User: Here are a WbqC family protein from Bacteroidota and a nanobody designed against it, each numbered sequentially along its chain.

Target: MEYNFLFQKKEITMKTIIHPTYFPNIEFFSNLLKSKNLIFEINDFYQKQTYRNRASIYGSNGKLKLIIPVSFSSSKKEKLKDIRICNNSNWQKNHLKSIQIAYRSSPYFEFFEDYFIEIFEEKEEFLIDITIKSIAIIFNIIEKDLKFKFTSDYQDNYNSDSDFRNLSIRNRRAKKNLIKPYSQVFETEHGFISNLSVIDLIFNEGLNSVNYFNKTNT

Starting nanobody: EVQLVESGGGLVQAGGSLRLSCAASGFTLSDYNNYWYRQAPGKEREWVAAIGSKGITAYADSVKGRFTISRDNSKNTVYLQMNSLKPEDTAVYYCNVSIRLNLFSNASYWGQGTQVTVSS

Co-folded model of the target and the binder:
């Protein structure tokens, strides 16, 4: 019989203000998928040691960080949109190799590997270009449309139902143990590791990962 | 001109089998991942099976062990062999290919769909 009228009305108008992040974690990505009006916050200041330039995957020795090297001085505040990638190192080859090694034995590796080879073929000048591409590739893999806008300026405050900018911060006081388990390549070695990059879910679950996110929409 | 044409749907009793076909023209199926989706009345379209360009197959949990996807490259045709059919398999079945245009977009091609009805 019925009865989610209030929930449905709320969905029609909700903005989602959120930083673009690198191969976002499962919690972060769940909020991207729920969004009806996605707005990437690119005018906030860059902060070191955040998901703005880093992702976590499941390597053979446990959690492995992929860190995009950026040209940033902590003595000067720069907006996220203005952060440049430091292409002096072979970071693209290193990240691709790390992903390949981590997921080569996963069930869906050969279905999706080419998406990841392609995203690292071209050098990018700005951090947000690679982080937004990393999000777009995931949406392409799961056959969902990514529609978004950018903030035009920085605003301190948004409605609390719209402000998701805290999701880029590591070690948040979120409900840490509520990411539902799924099979992972190295789980016999190191157990289940929660809230890794969504690419861990995709390589292990393929298109069944859409059902995973539908269950989190309660 | 890219076209996908499904055939082979019909009415079948529970426990029975059907074989769906999807003939492609205007491109080479084996260059891309090929998908089967289905949509029951009043429900969202759901993924059923995939065959990759290198021949690797994958299945939704609800159909594993019962359905088999295959491709005949000489006929540019992908198949879905559906065995041990259940009433909950009743749906319109769609063939799909996503051809990557760039990092931000795919060109997604769909057939017209073929109805599968499984009676109890």
């Amino acid at each position: 019989m019925e009865y989610n009228f209030l929930f449905q009305k709320k969905e029609i108008t909700m903005k989602t203000i959120i930083h673009p992040t690198y191969f976002p974690n499962i919690e972060f990505f769940s909020n991207l998928l729920k969004s009806k009006n996605l707005i990437f916050e690119i005018n906030d200041f860059y902060q070191k040691q955040t998901y703005r330039n880093r992702a976590s995957i499941y390597g053979s020795n446990g959690k492995l960080k992929l860190i995009i090297p950026v040209s940033f001085s902590s003595s000067k505040k720069e907006k996220l949109k203005d952060i440049r990638i430091c292409n002096n190192s072979n970071w693209q080859k290193n990240h691709l190799k790390s992903i390949q090694i981590a997921y080569r034995s996963s069930p869906y590796f050969e279905f999706f590997e080419d998406y990841f080879i392609e995203i690292f073929e071209e050098k990018e000048e700005f951090l947000i270009d690679i982080t937004i591409k990393s999000i777009a590739i995931i949406f392409n893999i799961i056959e969902k449309d990514l529609k978004f806008k950018f903030t035009s300026d920085y605003q301190d405050n948004y409605n609390s139902d719209s402000d998701f900018r805290n999701l880029s911060i590591r070690n948040r006081r979120a409900k840490k143990n509520l990411i539902k388990p799924y099979s992972q390549v190295f789980e016999t070695e190191h157990g289940f590791i929660s809230n890794l990059s969504v690419i861990d879910l995709i390589f292990n679950e393929g298109l069944n990962s859409v059902n995973y996110f539908n269950k989190t929409n309660t | 001109e890219v076209q996908l044409v499904e055939s082979g749907g019909g009415l079948v009793q529970a426990g029975g089998s059907l074989r769906l076909s999807c003939a492609a023209s205007g491109f080479t199926l084996s260059d891309y991942n090929n998908y089967w989706y289905r949509q029951a009345p009043g429900k969202e379209r759901e993924w059923v099976a995939a065959i990759g360009s290198k021949g690797i197959t994958a299945y939704a949990d609800s159909v594993k062990g019962r359905f088999t996807i295959s491709r005949d490259n000489s006929k540019n045709t992908v198949y879905l062999q559906m065995n041990s059919l259940k009433p909950e398999d009743t749906a319109v079945y769609y063939c799909n290919v996503s051809i990557r245009l760039n990092l931000f977009s795919n060109a997604s091609y769909w057939g017209q769909g073929t109805q599968v009805t499984v009676s109890s």

How does the design sit?

Reply: The binder's N33, A50, I56 and A58 gather around target F111, while its Y35 and W47 rest on target L207. CDR3 reaches target Y115, E118, N140 and E143. Every structure and outcome here is computed, and nothing is measured.

User: What does R100->K do in the binder's CDR3?

Reply: This mutant ranks higher and becomes the current lead. Like arginine, lysine lies against target Y115 and forms a salt bridge with E118. The benefit may come from neighbors settling, since binder N106 gains a hydrogen bond to target Y115, and binder K54 and L103 also add contacts.

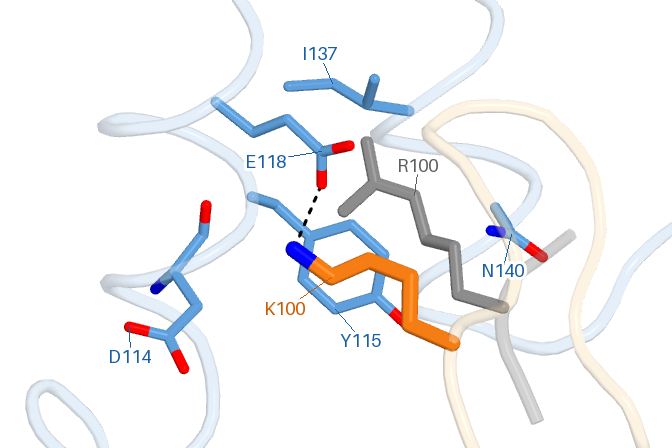
R100->K near target Y115 and E118, with the old side chain gray, the new one orange and target residues blue. Each close-up shows one of several predicted models, with close polar atoms joined by dashes; a bond that most other predictions lack is treated as absent in the text.

User: And I56->V and Y59->F in CDR2, with L103->R and F104->Y in CDR3?

Reply: The set is predicted to be harmless, and the lead stays. The CDR2 contacts change modestly. R103 trades leucine's packing for a salt bridge with target E124, but sits near the like-charged K133, so the effects may cancel.

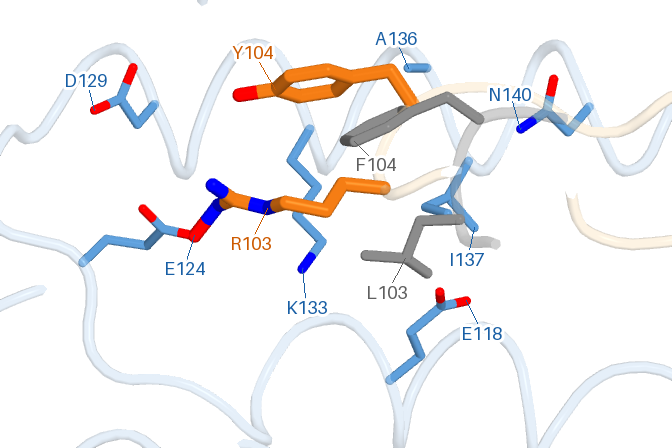
L103->R and F104->Y near target E124, K133 and N140.

User: What about N106->R in CDR3?

Reply: It ranks level with the lead and is not kept. Arginine adds a salt bridge to target E143 and still bonds to N140, but gives up asparagine's hydrogen bond to Y115, perhaps an even trade.

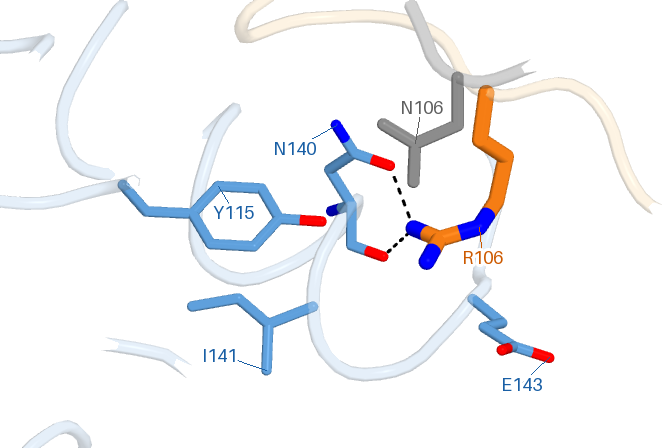
N106->R beside target Y115, N140 and E143.

User: And F104->Y alone?

Reply: No real change is predicted, so F104 stays. Either ring lies against target K133 and A136, and the added hydroxyl finds no evident partner.

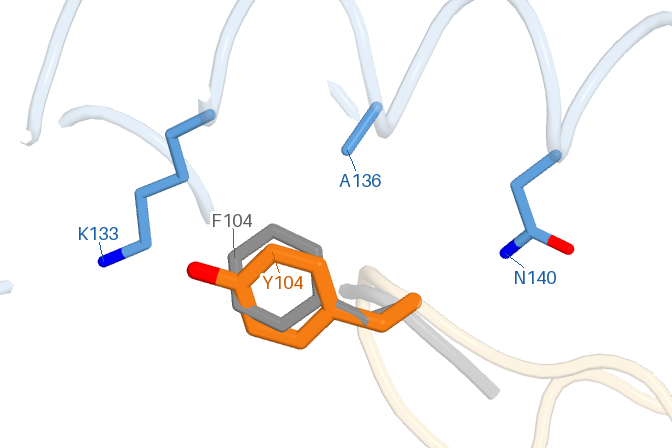
F104->Y beside target K133 and A136.

User: How about S98->V with N106->R, both in CDR3?

Reply: The pair is a predicted gain and becomes the current lead. Valine packs against target E143, which serine only grazes, while R106 bonds to N140 and the E143 backbone and pairs with D145. Since R106 alone is neutral, valine probably helps, by itself or by positioning the arginine.

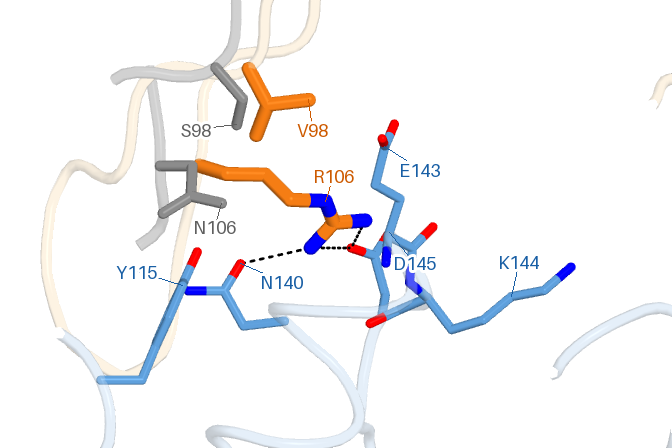
S98->V and N106->R near target N140, E143 and D145.

User: What if that loop takes R106->T and S108->V?

Reply: That mutant is expected to be a weaker binder and is dropped. Short threonine still touches target N140 but loses arginine's hydrogen bonds and salt bridge. Valine lacks the hydroxyl that S108 offers target E143. Either loss could matter.

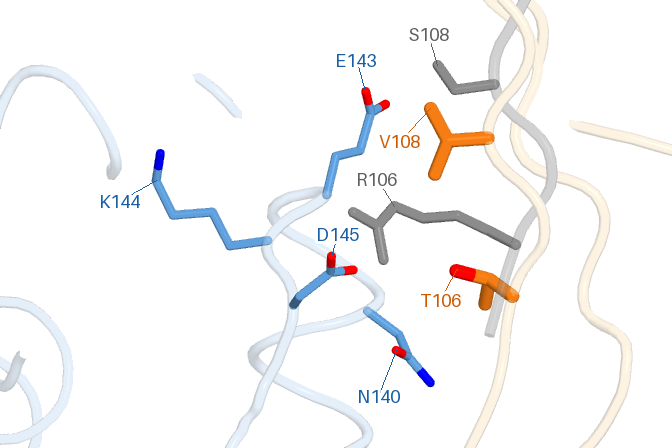
R106->T and S108->V near target N140, E143 and D145.

User: And N33->V in CDR1?

Reply: It is predicted to be harmful, so N33 remains. Valine still touches target F111 but cannot reproduce asparagine's hydrogen bond to its backbone, the likely cause.

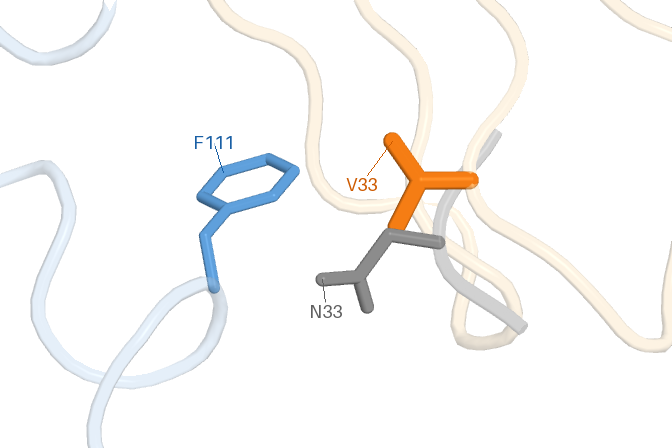
N33->V beside target F111.

User: What does A50->I do in CDR2?

Reply: This mutant is expected to be a stronger binder and takes over as the current lead. Both residues touch target F111, but isoleucine's larger nonpolar side chain probably fits the ring more snugly. Binder Y37 also gains a hydrogen bond to target E143.

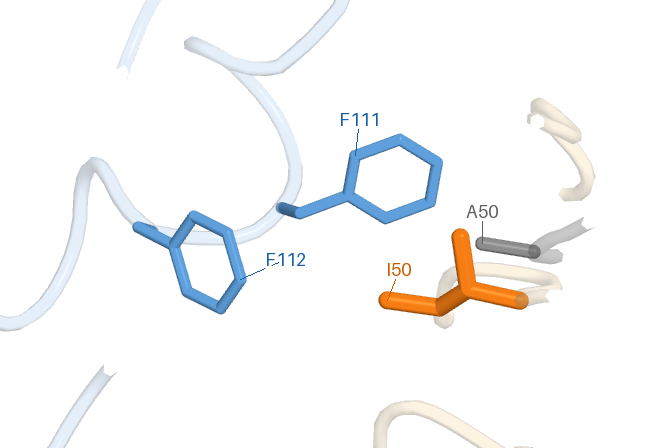
A50->I near target F111 and F112.

User: How do Y35->K, K54->Y, V98->I and K100->M fare together?

Reply: They bring a large predicted loss and are discarded. In CDR1, K35 leaves target L207 for a salt bridge with E143. In CDR2, Y54 loses lysine's contact with target E110. I98 still meets target E143, but uncharged M100 cannot pair with E118. No single substitution can be blamed.

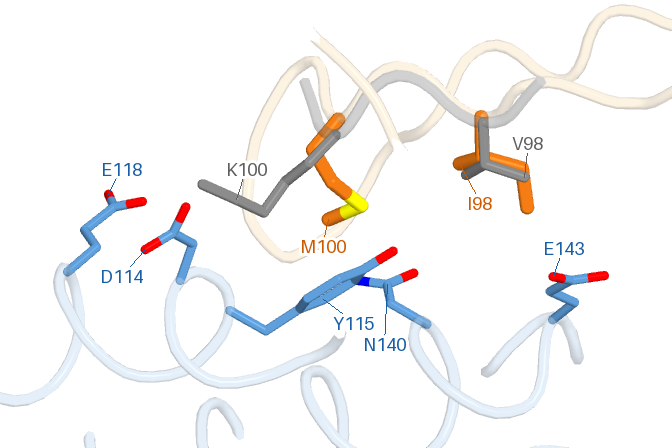
V98->I and K100->M near target Y115, E118 and E143.

User: And I56->K, V98->N, F104->Y and S105->L?

Reply: This combination ranks higher and becomes the current lead. K56 keeps the packing against target E110 and F111 and adds a hydrogen bond to the P107 backbone. N98 bonds to target Y115 and N140. Y104 moves from the patch around target A136 to E122, while L105 has no lasting contact. The new hydrogen bonds may help, though none is tested separately.

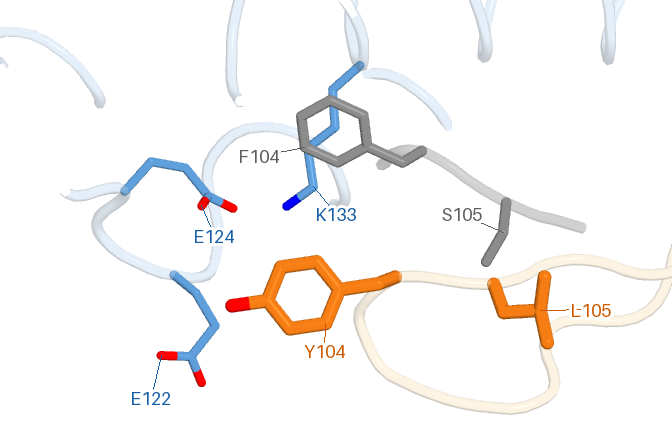
F104->Y and S105->L near target E122, E124 and K133, with the old binder laid onto the new pose.

User: What about I50->A, K54->N, N98->G and Y104->F?

Reply: The mutant ranks lower and is set aside. A50 offers target F111 less bulk, and G98 loses asparagine's hydrogen bonds. The pose shifts, pulling binder N33 off F111. N54 bonds to target D114, and F104 nestles among I132, A136, L146 and F148, apparently without compensating.

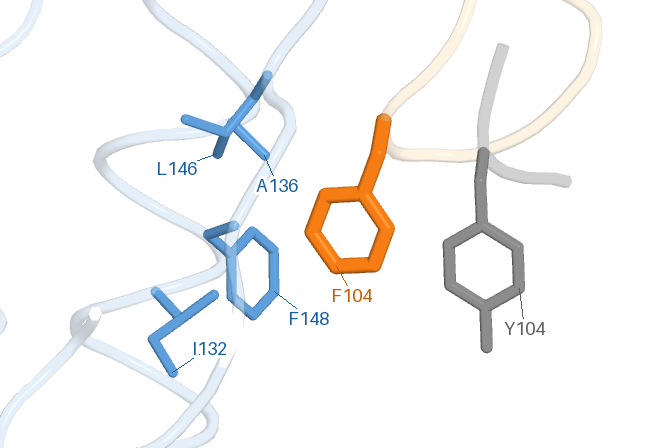
Y104->F among target I132, A136, L146 and F148, with the old binder laid onto the new pose.

User: And S108->A in CDR3?

Reply: It is predicted to be harmless but is not adopted. Serine's hydrogen bond to target E143 disappears, while binder Y37 and N98 form their own, which may make the hydroxyl dispensable.

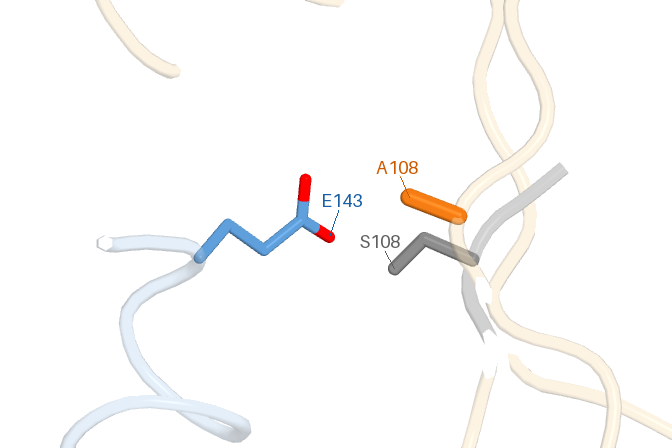
S108->A near target E143.

User: What happens with I50->D?

Reply: The mutant is expected to be a much weaker binder, so I50 stays. Aspartate still touches target F111, but burying a charge against an aromatic ring probably costs it the water it needs.

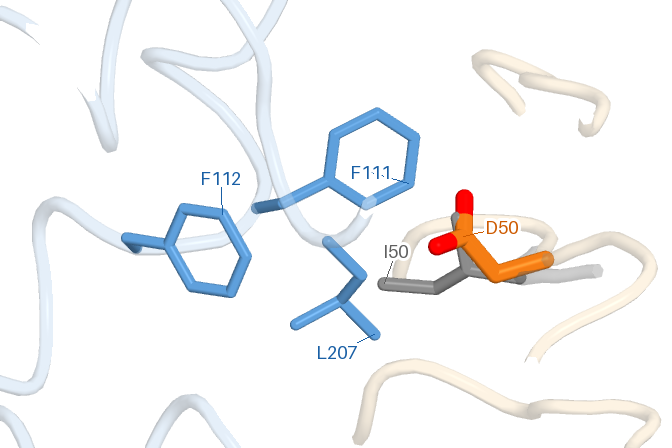
I50->D near target F111, F112 and L207.

User: And Y104->W?

Reply: The ranking holds about steady, and the lead is unchanged. Tryptophan lies against target E118 and K133 instead of E122, suggesting that this position accepts different rings and placements.

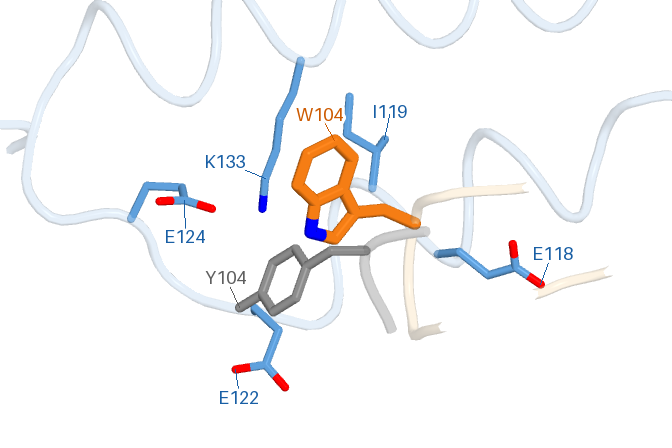
Y104->W near target E118, E122 and K133.

User: How about I50->M with G52->Y in CDR2?

Reply: The pair ranks far lower and is rejected. The nanobody adopts a different pose, with M50 on target L207 instead of F111. Y52 touches target Y108, F111, F112 and L207, where glycine only brushes F111. Its bulk may not fit the original arrangement, though the two effects cannot be separated.

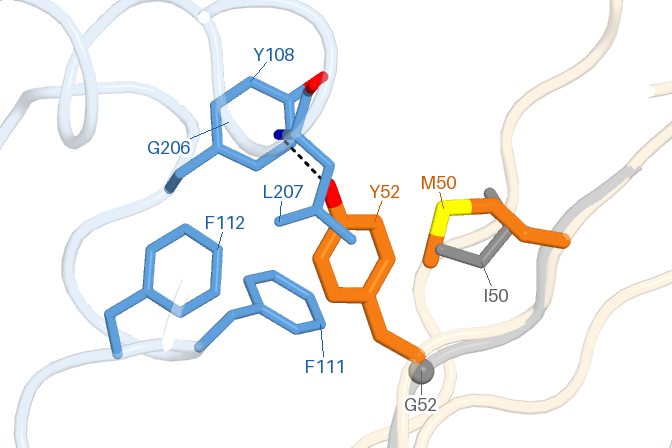
I50->M and G52->Y near target Y108, F111 and L207, with the old binder laid onto the new pose.

User: Which design comes out best, and what does this target want?

Reply: The best carries A50->I, I56->K, S98->N, R100->K, F104->Y, S105->L and N106->R. It ranks far above the start, with a confidently predicted interface.

Its sequence is: EVQLVESGGGLVQAGGSLRLSCAASGFTLSDYNNYWYRQAPGKEREWVAIIGSKGKTAYADSVKGRFTISRDNSKNTVYLQMNSLKPEDTAVYYCNVNIKLNLYLRASYWGQGTQVTVSS

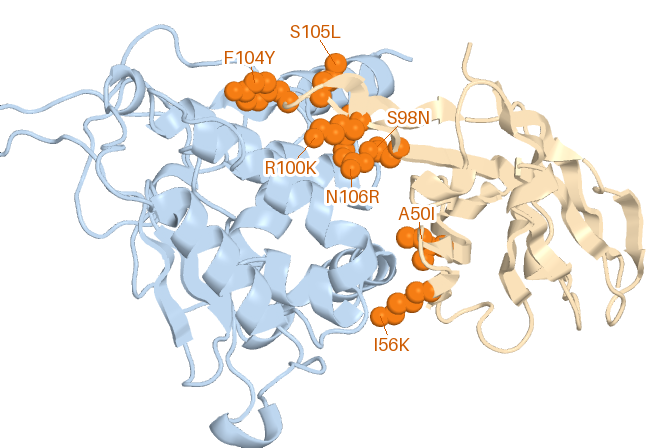
The final complex, with the target pale blue, the binder pale orange and side chains that differ from the start as orange spheres.

The predictions favor enclosing target F111, with nonpolar isoleucine at binder position 50 and N33 bonding to the F111 backbone. Binder K56 and A58 complete that patch, while Y35 and W47 cover target L207.

In CDR3, they favor lysine at 100, facing target E118 and E121. With less certainty, they support N98 bonding to target Y115 and N140, and R106, which ends up paired with E118. Position 104 tolerates different aromatics, and 108 takes serine or alanine.

They argue against aspartate at 50, valine at 33, and methionine at 50 combined with tyrosine at 52. Combinations that strip the positive charge from 100 or 106 also rank lower.